Designing a nanobody against an arginine repressor

The target is the arginine repressor of the Enterobacter cloacae complex, or possibly one domain of it: MNPQLRPAPDAARTVSEMVVSVEHNSEFILIHTVAGYGRAVARILDYHQLPEILGVVAGSSIVWVAPRVVKRTALVHKQINYFTQNALIFTKNRLH

The starting nanobody, numbered sequentially along its chain like the target, is: EVQLVESGGGLVQAGGSLRLSCVASGITISPSYNAWYRQPPGNERDWVATIIRDDTLYADSVKGRFTVSRDNAKNTLYLQMNSLEPEDTATYYCWDGMYRIWGQGTLVTVSS

Here is the predicted structure of the unmutated complex.
């Protein structure tokens, strides 16, 4: 088992392949995923335990993200973009 | 050992300045998502500032007075705090979003 964090592997590329777009309306964020990968993307967000995320809900190809403070939706949007481009998958062999 | 250690806190009069440092060991904070949070006495932790690569964002209450920065060569995150007010009194924590770790905090007390 690799260490609890995997920043060195190129796992961010795998996450970006599952994400089509990250949008927001100043109240919540919607992540559109490749069909069937909504839960996998949501699991990655939950793993990172970002303090400004109140919660996530996954469908088969969409992830709805609730910011902890609505006024900070844009901050959460930037956080998600960072992780979808740079996040590491600790369970690459178990793809999540 | 993986840790973040804050320093630079102390007692300062209103209107004064302090510079907080957060030194990372056992991890590299660049290129990364880093943030400062603060917990006023008897209150919940609240967001202060975030740096993601070269982008910075600030809570409305500190915008224009606080500046977050990162020195990758020293593996250190900074918070420059100017025009301090008594309402800025809190324990300040740094946070790394990639490794999900918090520092132990440094106390800032702003006297009126």
């Amino acid at each position: 088992m690799n260490p609890q964090l995997r920043p060195a592997p190129d796992a961010a590329r795998t996450v970006s392949e599952m994400v089509v777009s990250v949008e927001h309306n100043s109240e919540f964020i919607l992540i559109h995923t490749v069909a069937g990968y909504g839960r996998a993307v949501a699991r990655i967000l939950d793993y990172h335990q970002l303090p400004e995320i109140l919660g996530v809900v996954a469908g088969s190809s969409i992830v709805w993200v609730a910011p902890r403070v609505v006024k900070r939706t844009a901050l959460v949007h930037k956080q998600i973009n960072y992780f979808t481009q740079n996040a590491l998958i600790f369970t690459k062999n178990r793809l999540h | 050992e993986v840790q973040l250690v804050e320093s630079g806190g102390g007692l300062v009069q209103a209107g004064g300045s302090l510079r907080l440092s957060c030194v990372a060991s056992g991890i590299t904070i660049s290129p990364s998502y880093n943030a400062w949070y603060r917990q006023p006495p008897g209150n919940e932790r609240d967001w202060v500032a975030t740096i993601i690569r070269d982008d910075t964002l600030y809570a409305d209450s500190v915008k224009g007075r606080f500046t977050v920065s990162r020195d990758n060569a020293k593996n250190t995150l900074y918070l420059q705090m100017n025009s301090l007010e008594p309402e800025d009194t809190a324990t300040y924590y740094c946070w790394d979003g990639m490794y999900r770790i918090w520092g132990q905090g440094t106390l800032v007390t702003v006297s009126s």

All structures and outcomes here are computational predictions, presumably reasonable guesses, and none has been measured.

Q: The binder's L57, in CDR2, rests against the target's L75 and K78. What does the replacement L57N do?

A: It ranks far worse, and the starting design remains the incumbent, the best so far. The model cannot place the variant reliably. Polar asparagine is probably a poor partner for a leucine and the hydrocarbon stem of a lysine.

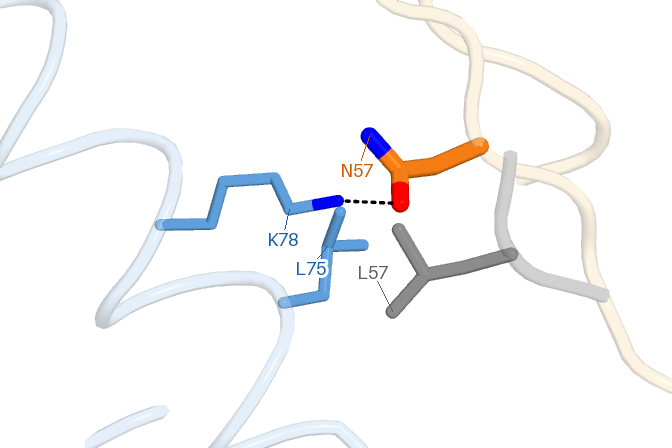
L57N is shown by target L75 and K78, with the old side chain gray, the new one orange and the target's residues blue. Only one of the repeated predictions is pictured each time, with dashes for its possible hydrogen bonds; the discussion ignores those that don't recur across predictions.

Q: Also in CDR2, I52 lies against target K78, Q79 and Y82. Does I52V help or hurt?

A: The predicted effect is strongly negative, again with no trustworthy placement. Valine is only one carbon smaller, but in this pose it may fall short of the target helix.

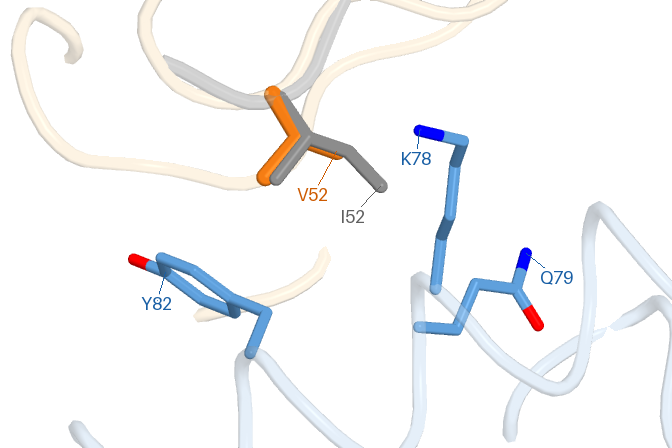
I52V is overlaid on the earlier pose, beside target K78, Q79 and Y82.

Q: T56 of CDR2 has no lasting contact with the target. What comes of T56P?

A: This variant is superior by the score and becomes the incumbent. P56 only grazes target Y82, but the binder shifts. Its T50 now meets Y82, and its I52 reaches F83 and forms a backbone hydrogen bond to Y82, while its Y33 lets go of Q79 and Y82. Proline restricts the backbone, so it may hold the loop in a helpful shape.

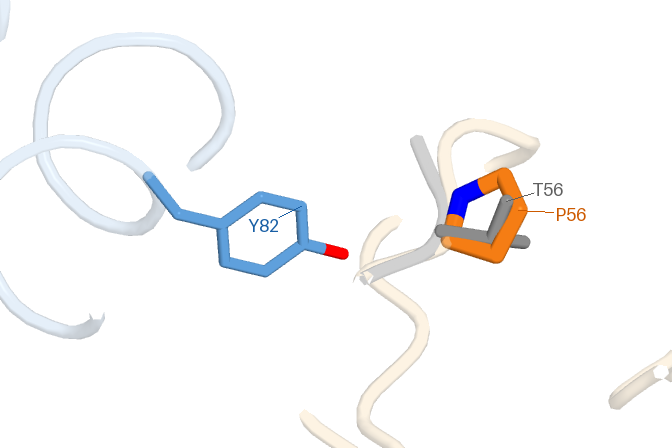
T56P appears near target Y82, with the old binder overlaid on the new pose.

Q: In the shifted pose, the binder's Y33 in CDR1 touches target L50 and F83, and its W95 in CDR3 touches P51. Its I52 contacts Y82, F83 and N86, and its D55 hydrogen-bonds to Y82 and N86. How do Y33W, I52G, D55I and W95R fare together?

A: The calculation disfavors them. W33 trades F83 for Y82, and R95 stays on P51 while adding hydrogen bonds to the backbone of H48 and Q49. G52 and I55 keep only their backbone bonds to Y82. The lost side-chain contacts may outweigh the gains, though no single replacement can be blamed.

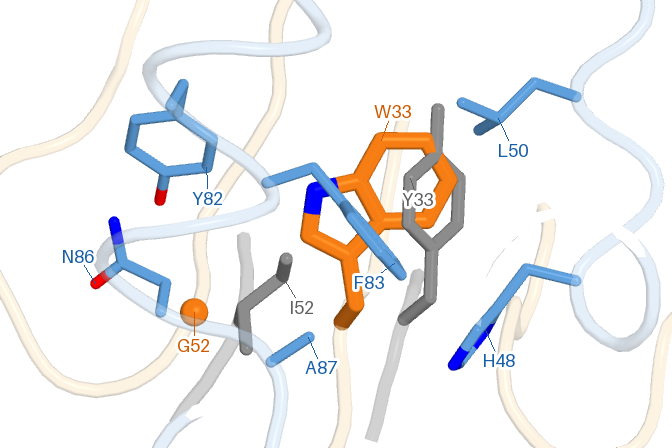
Y33W and I52G are shown among target H48, L50, Y82, F83, N86 and A87.

Q: The incumbent's D55, in CDR2, bonds to target Y82 through the backbone and also touches and hydrogen-bonds to N86. What about D55N alone?

A: It is predicted to bind more tightly and is carried forward. The contacts are unchanged, so they do not explain the gain. Perhaps a neutral amide makes the same bonds at a lower cost in shedding water.

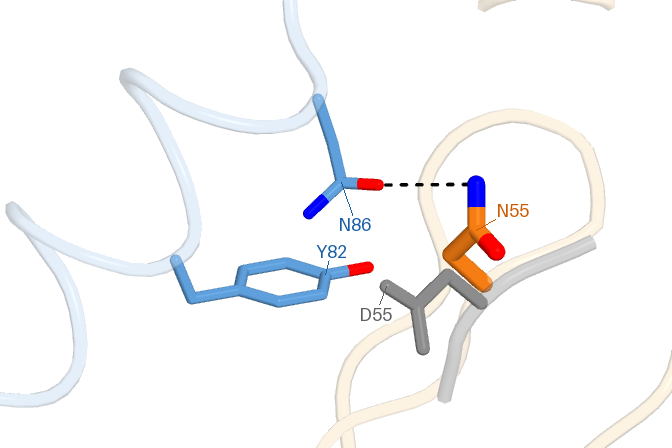
D55N is shown with target Y82 and N86.

Q: Binder I52 lies on target Y82, F83 and N86, and L57 on K78 and Y82. In CDR3, M98 touches target Y47, while R100 bonds to that residue's backbone and touches Q49. What follows from I52V, L57F, M98F and R100S?

A: The combination is far inferior by the score, and its position on the target is uncertain. I52V was damaging alone and may be so here, but the other replacements could contribute.

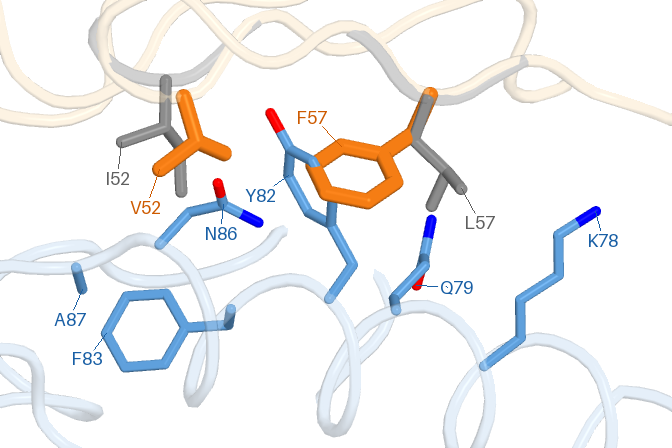
I52V and L57F are overlaid on the earlier pose, near target K78, Y82, F83 and N86.

Q: Suppose binder I52, against target Y82, F83 and N86, is enlarged instead. How does I52W rank?

A: It ranks worse, so isoleucine stays. Tryptophan keeps the old contacts and reaches target H48 and A87, and binder E44 gains a salt bridge to target R72. These additions do not account for the decline, though the large ring might fit awkwardly among its present neighbors.

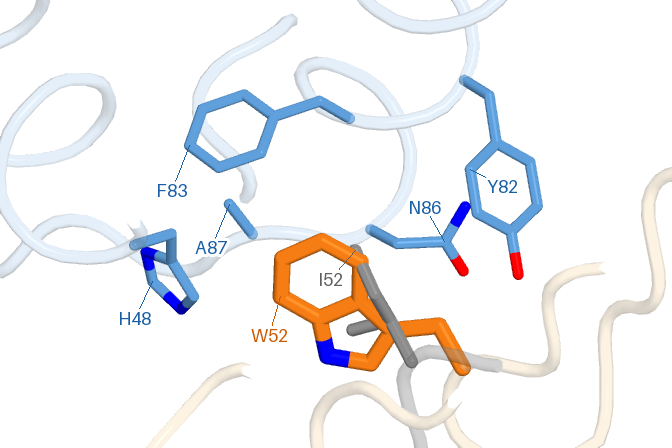
I52W is shown among target H48, Y82, F83, N86 and A87.

Q: P31 in CDR1 began with a backbone hydrogen bond to target Y82, but now holds no steady contact. Does P31N matter?

A: The prediction is essentially unchanged, and the incumbent stands. Asparagine finds no regular partner either, which probably explains the indifference.

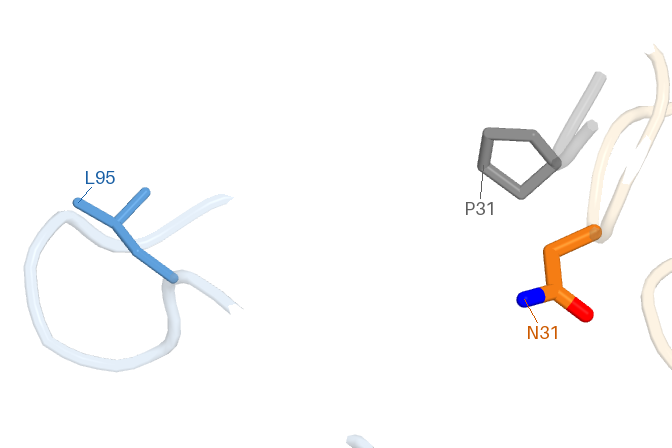
P31N is shown with target L95.

Q: Binder L57 leans on target K78 and Y82. What is the effect of L57P?

A: The predicted effect is negative. Proline still touches both, and binder W47 and R53 pick up contacts. However, binder N55 loses its hydrogen bonds to Y82 and N86, and R53 loses its bond to the N86 backbone. A second consecutive proline may bend CDR2 away from those bonds.

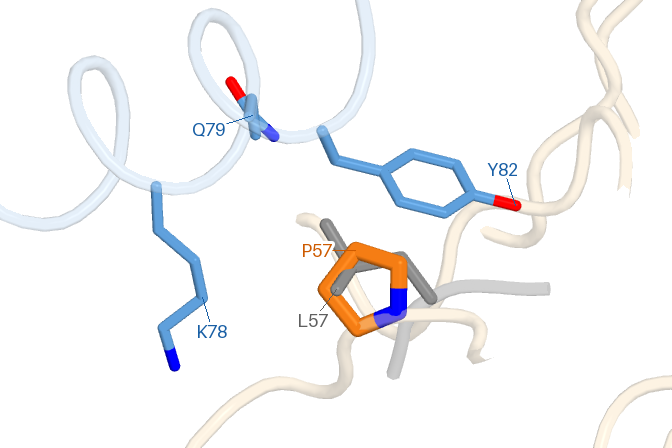
L57P is shown beside target K78, Q79 and Y82.

Q: Binder I52 and L57 lie along the target helix bearing K78, Y82, F83 and N86. In CDR3, Y99 has no regular partner and R100 contacts target Y47 and Q49. What happens with I52L, L57F, Y99N and R100K?

A: The calculation strongly disfavors the set and settles on no reliable arrangement. L57F has appeared in both of the heavily penalized combinations so far, hinting at a poor fit for the ring, but it is never tested alone.

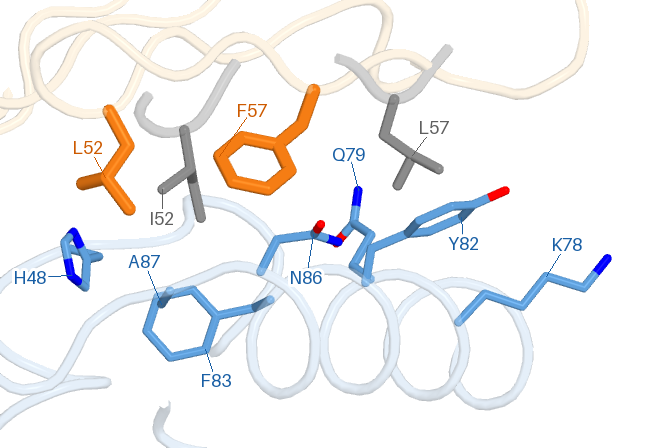
I52L and L57F are shown near target K78, Y82, F83 and N86.

Q: The binder's Y33 currently touches target H48, L50 and F83. How does Y33L compare?

A: It ranks better and takes over as incumbent. Leucine keeps H48 and F83, and binder W95 now meets L50. Binder G97 gains a backbone hydrogen bond to H48, which binder R100 also touches. A smaller hydrophobic side chain seems to let CDR3 settle closer.

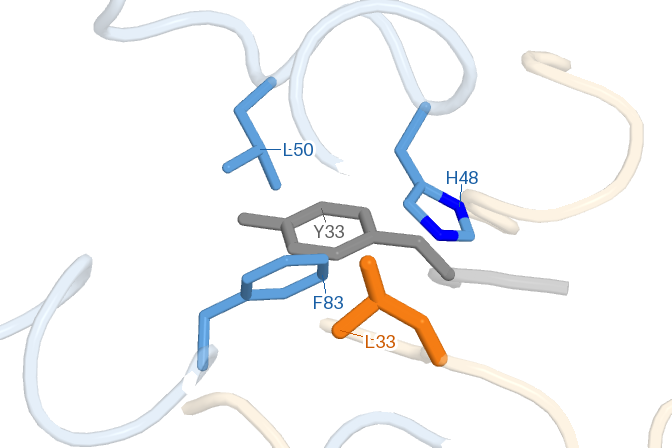
Y33L is shown with target H48, L50 and F83.

Q: W95 in CDR3 covers target L50 and P51. What does W95I do?

A: Binding is predicted to be much weaker. Isoleucine touches Q49 instead. The backbone bonds from binder Y58 to target K78 and from G97 to H48 disappear, as does R100's contact with H48, and binder K63 comes close to the like-charged K78. The broad ring probably anchors the pose in a way isoleucine cannot.

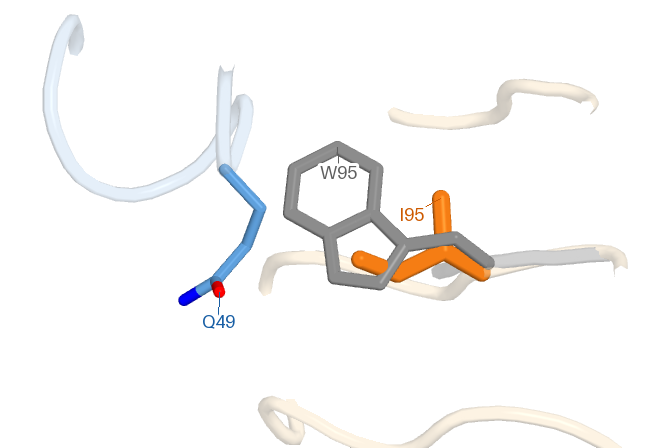
W95I appears near target Q49, with the old binder overlaid on the new pose.

Q: Binder P56 just brushes target Y82. What does P56W bring?

A: The result is far inferior by the score. Tryptophan makes no more than the same glancing contact, and binder Y58 loses its backbone bond to target K78. This supports the idea that proline matters through loop shape.

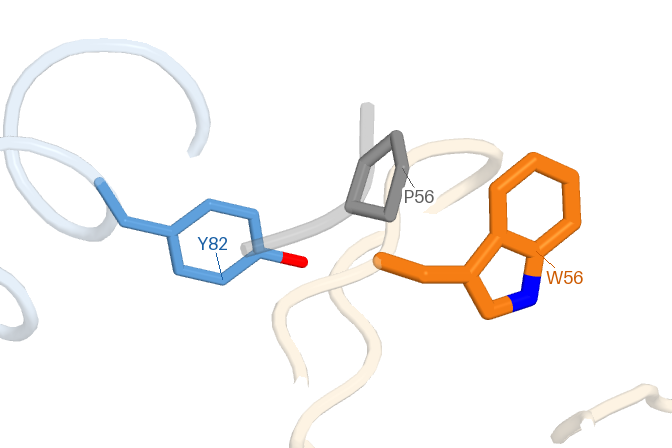
P56W is shown near target Y82.

Q: Binder R100 hydrogen-bonds to the backbone of target Y47 and lies along H48 and Q49. Is R100H any different?

A: The two rank about level, and arginine stays. Histidine preserves these contacts and adds a hydrogen bond to Q49. Binder L33 and W95 gain contacts, but G97 loses its bond to H48. The changes may cancel, and a full positive charge seems unnecessary here.

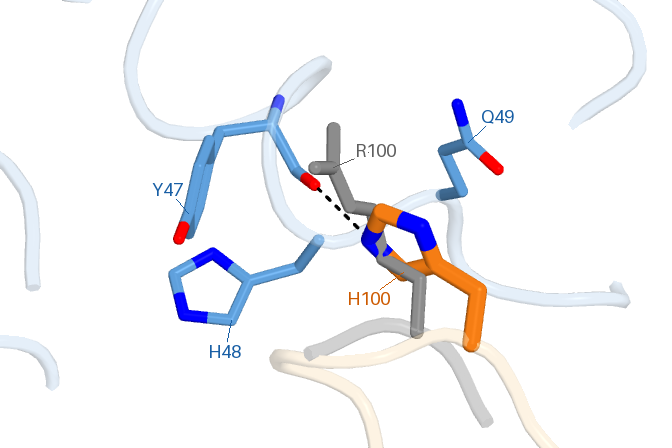
R100H is shown with target Y47, H48 and Q49.

Q: Binder P31 and D54 have no stable contacts, I52 touches target Y82, F83, N86 and A87, and M98 touches Y47, H48 and F90. What is the effect of P31N, I52W, D54G and M98T together?

A: The calculation favors them, and all four enter the incumbent. W52 adds target H48, while N31 and G54 stay clear of the target. T98 keeps only methionine's backbone bond to Y47, and binder L57 loses a contact with Q79. I52W alone was unfavorable earlier, so the smaller L33, which also touches H48 and F83, may have made room for it. The gain cannot be assigned to any one replacement.

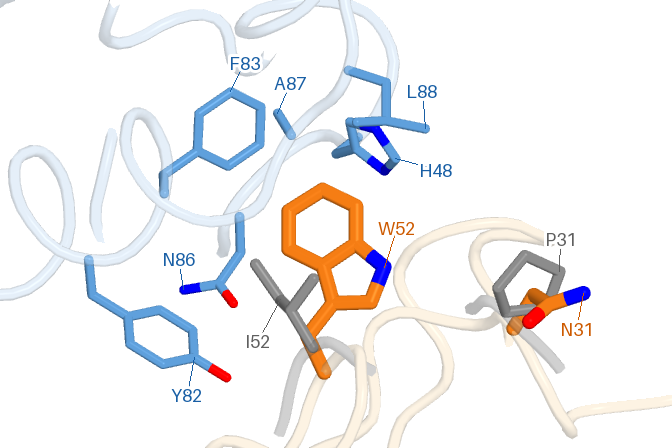
I52W and P31N are shown with target H48, Y82, F83, N86, A87 and L88.

Q: Binder W52 spans target H48, Y82, F83, N86 and A87. What changes with W52L?

A: The score scarcely moves, and tryptophan is retained. Leucine gives up H48 and F83 but holds the rest, and binder L57 regains Q79. The ring therefore seems dispensable in this setting.

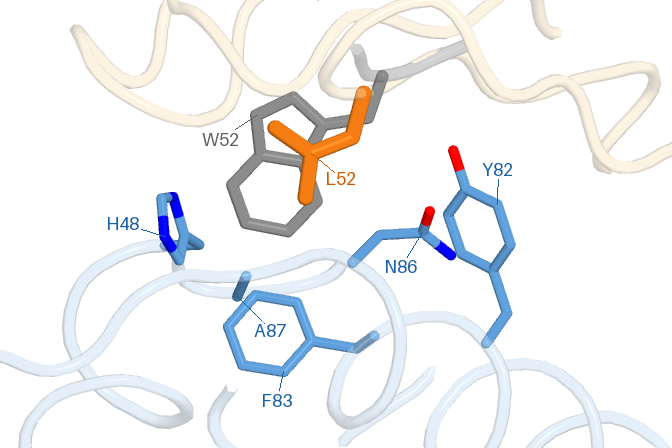
W52L is shown among target H48, Y82, F83, N86 and A87.

Q: Binder L33 and W52 both touch target H48 and F83, W95 covers L50 and P51, and R100 lies along Y47 to Q49. How do L33V, W52N, W95Y and R100K fare?

A: They rank far worse, with no dependable placement. Shrinking several hydrophobic side chains at once may hollow out the interface, though their separate effects are unknown.

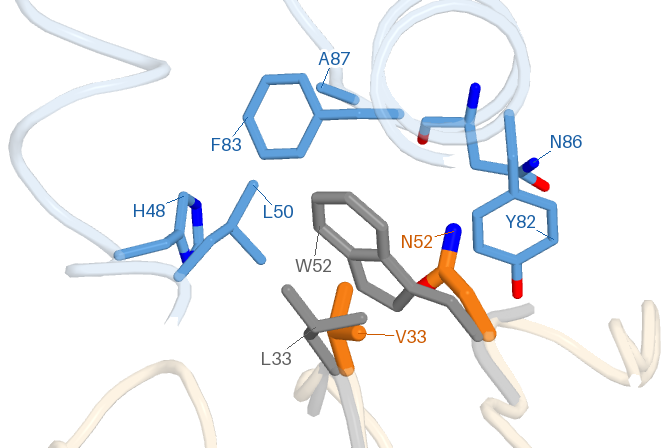
W52N and L33V are overlaid on the earlier pose, near target H48, L50, Y82 and F83.

The best design overall carries P31N, Y33L, I52W, D54G, D55N, T56P and M98T. It ranks far better than the start, and its interface is predicted with confidence.

Its sequence is: EVQLVESGGGLVQAGGSLRLSCVASGITISNSLNAWYRQPPGNERDWVATIWRGNPLYADSVKGRFTVSRDNAKNTLYLQMNSLEPEDTATYYCWDGTYRIWGQGTLVTVSS

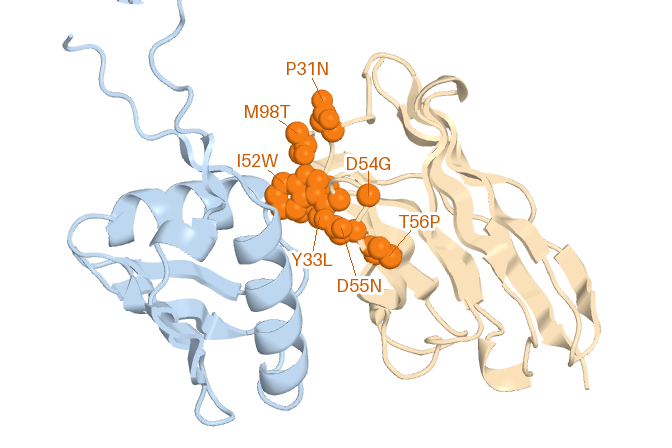
The final complex shows the target in pale blue, the binder in pale orange and the side chains that differ from the start as orange spheres.

The predictions favor a binder that covers the target helix from K78 to N86 with CDR2, and the stretch from Y47 to P51 with CDR3. They prefer leucine at binder position 33 against target H48 and F83, a sizeable hydrophobic residue at 52 against Y82, leucine at 57 against K78 and Y82, and tryptophan at 95 over L50 and P51. Proline at 56 appears to shape the loop, and asparagine at 55 offers a neutral hydrogen bond to N86. Arginine and histidine do about equally well at 100, while 31 seems tolerant. Around the edge, binder Y37 hydrogen-bonds to target E52, and D46 and D60 pair with R72 and K78, although none of these was varied.

The predictions argue against valine at 52, asparagine or proline at 57, isoleucine at 95 and tryptophan at 56. They also caution against adding bulk merely to gain contacts, since tryptophan at 52 ranks well only alongside other replacements.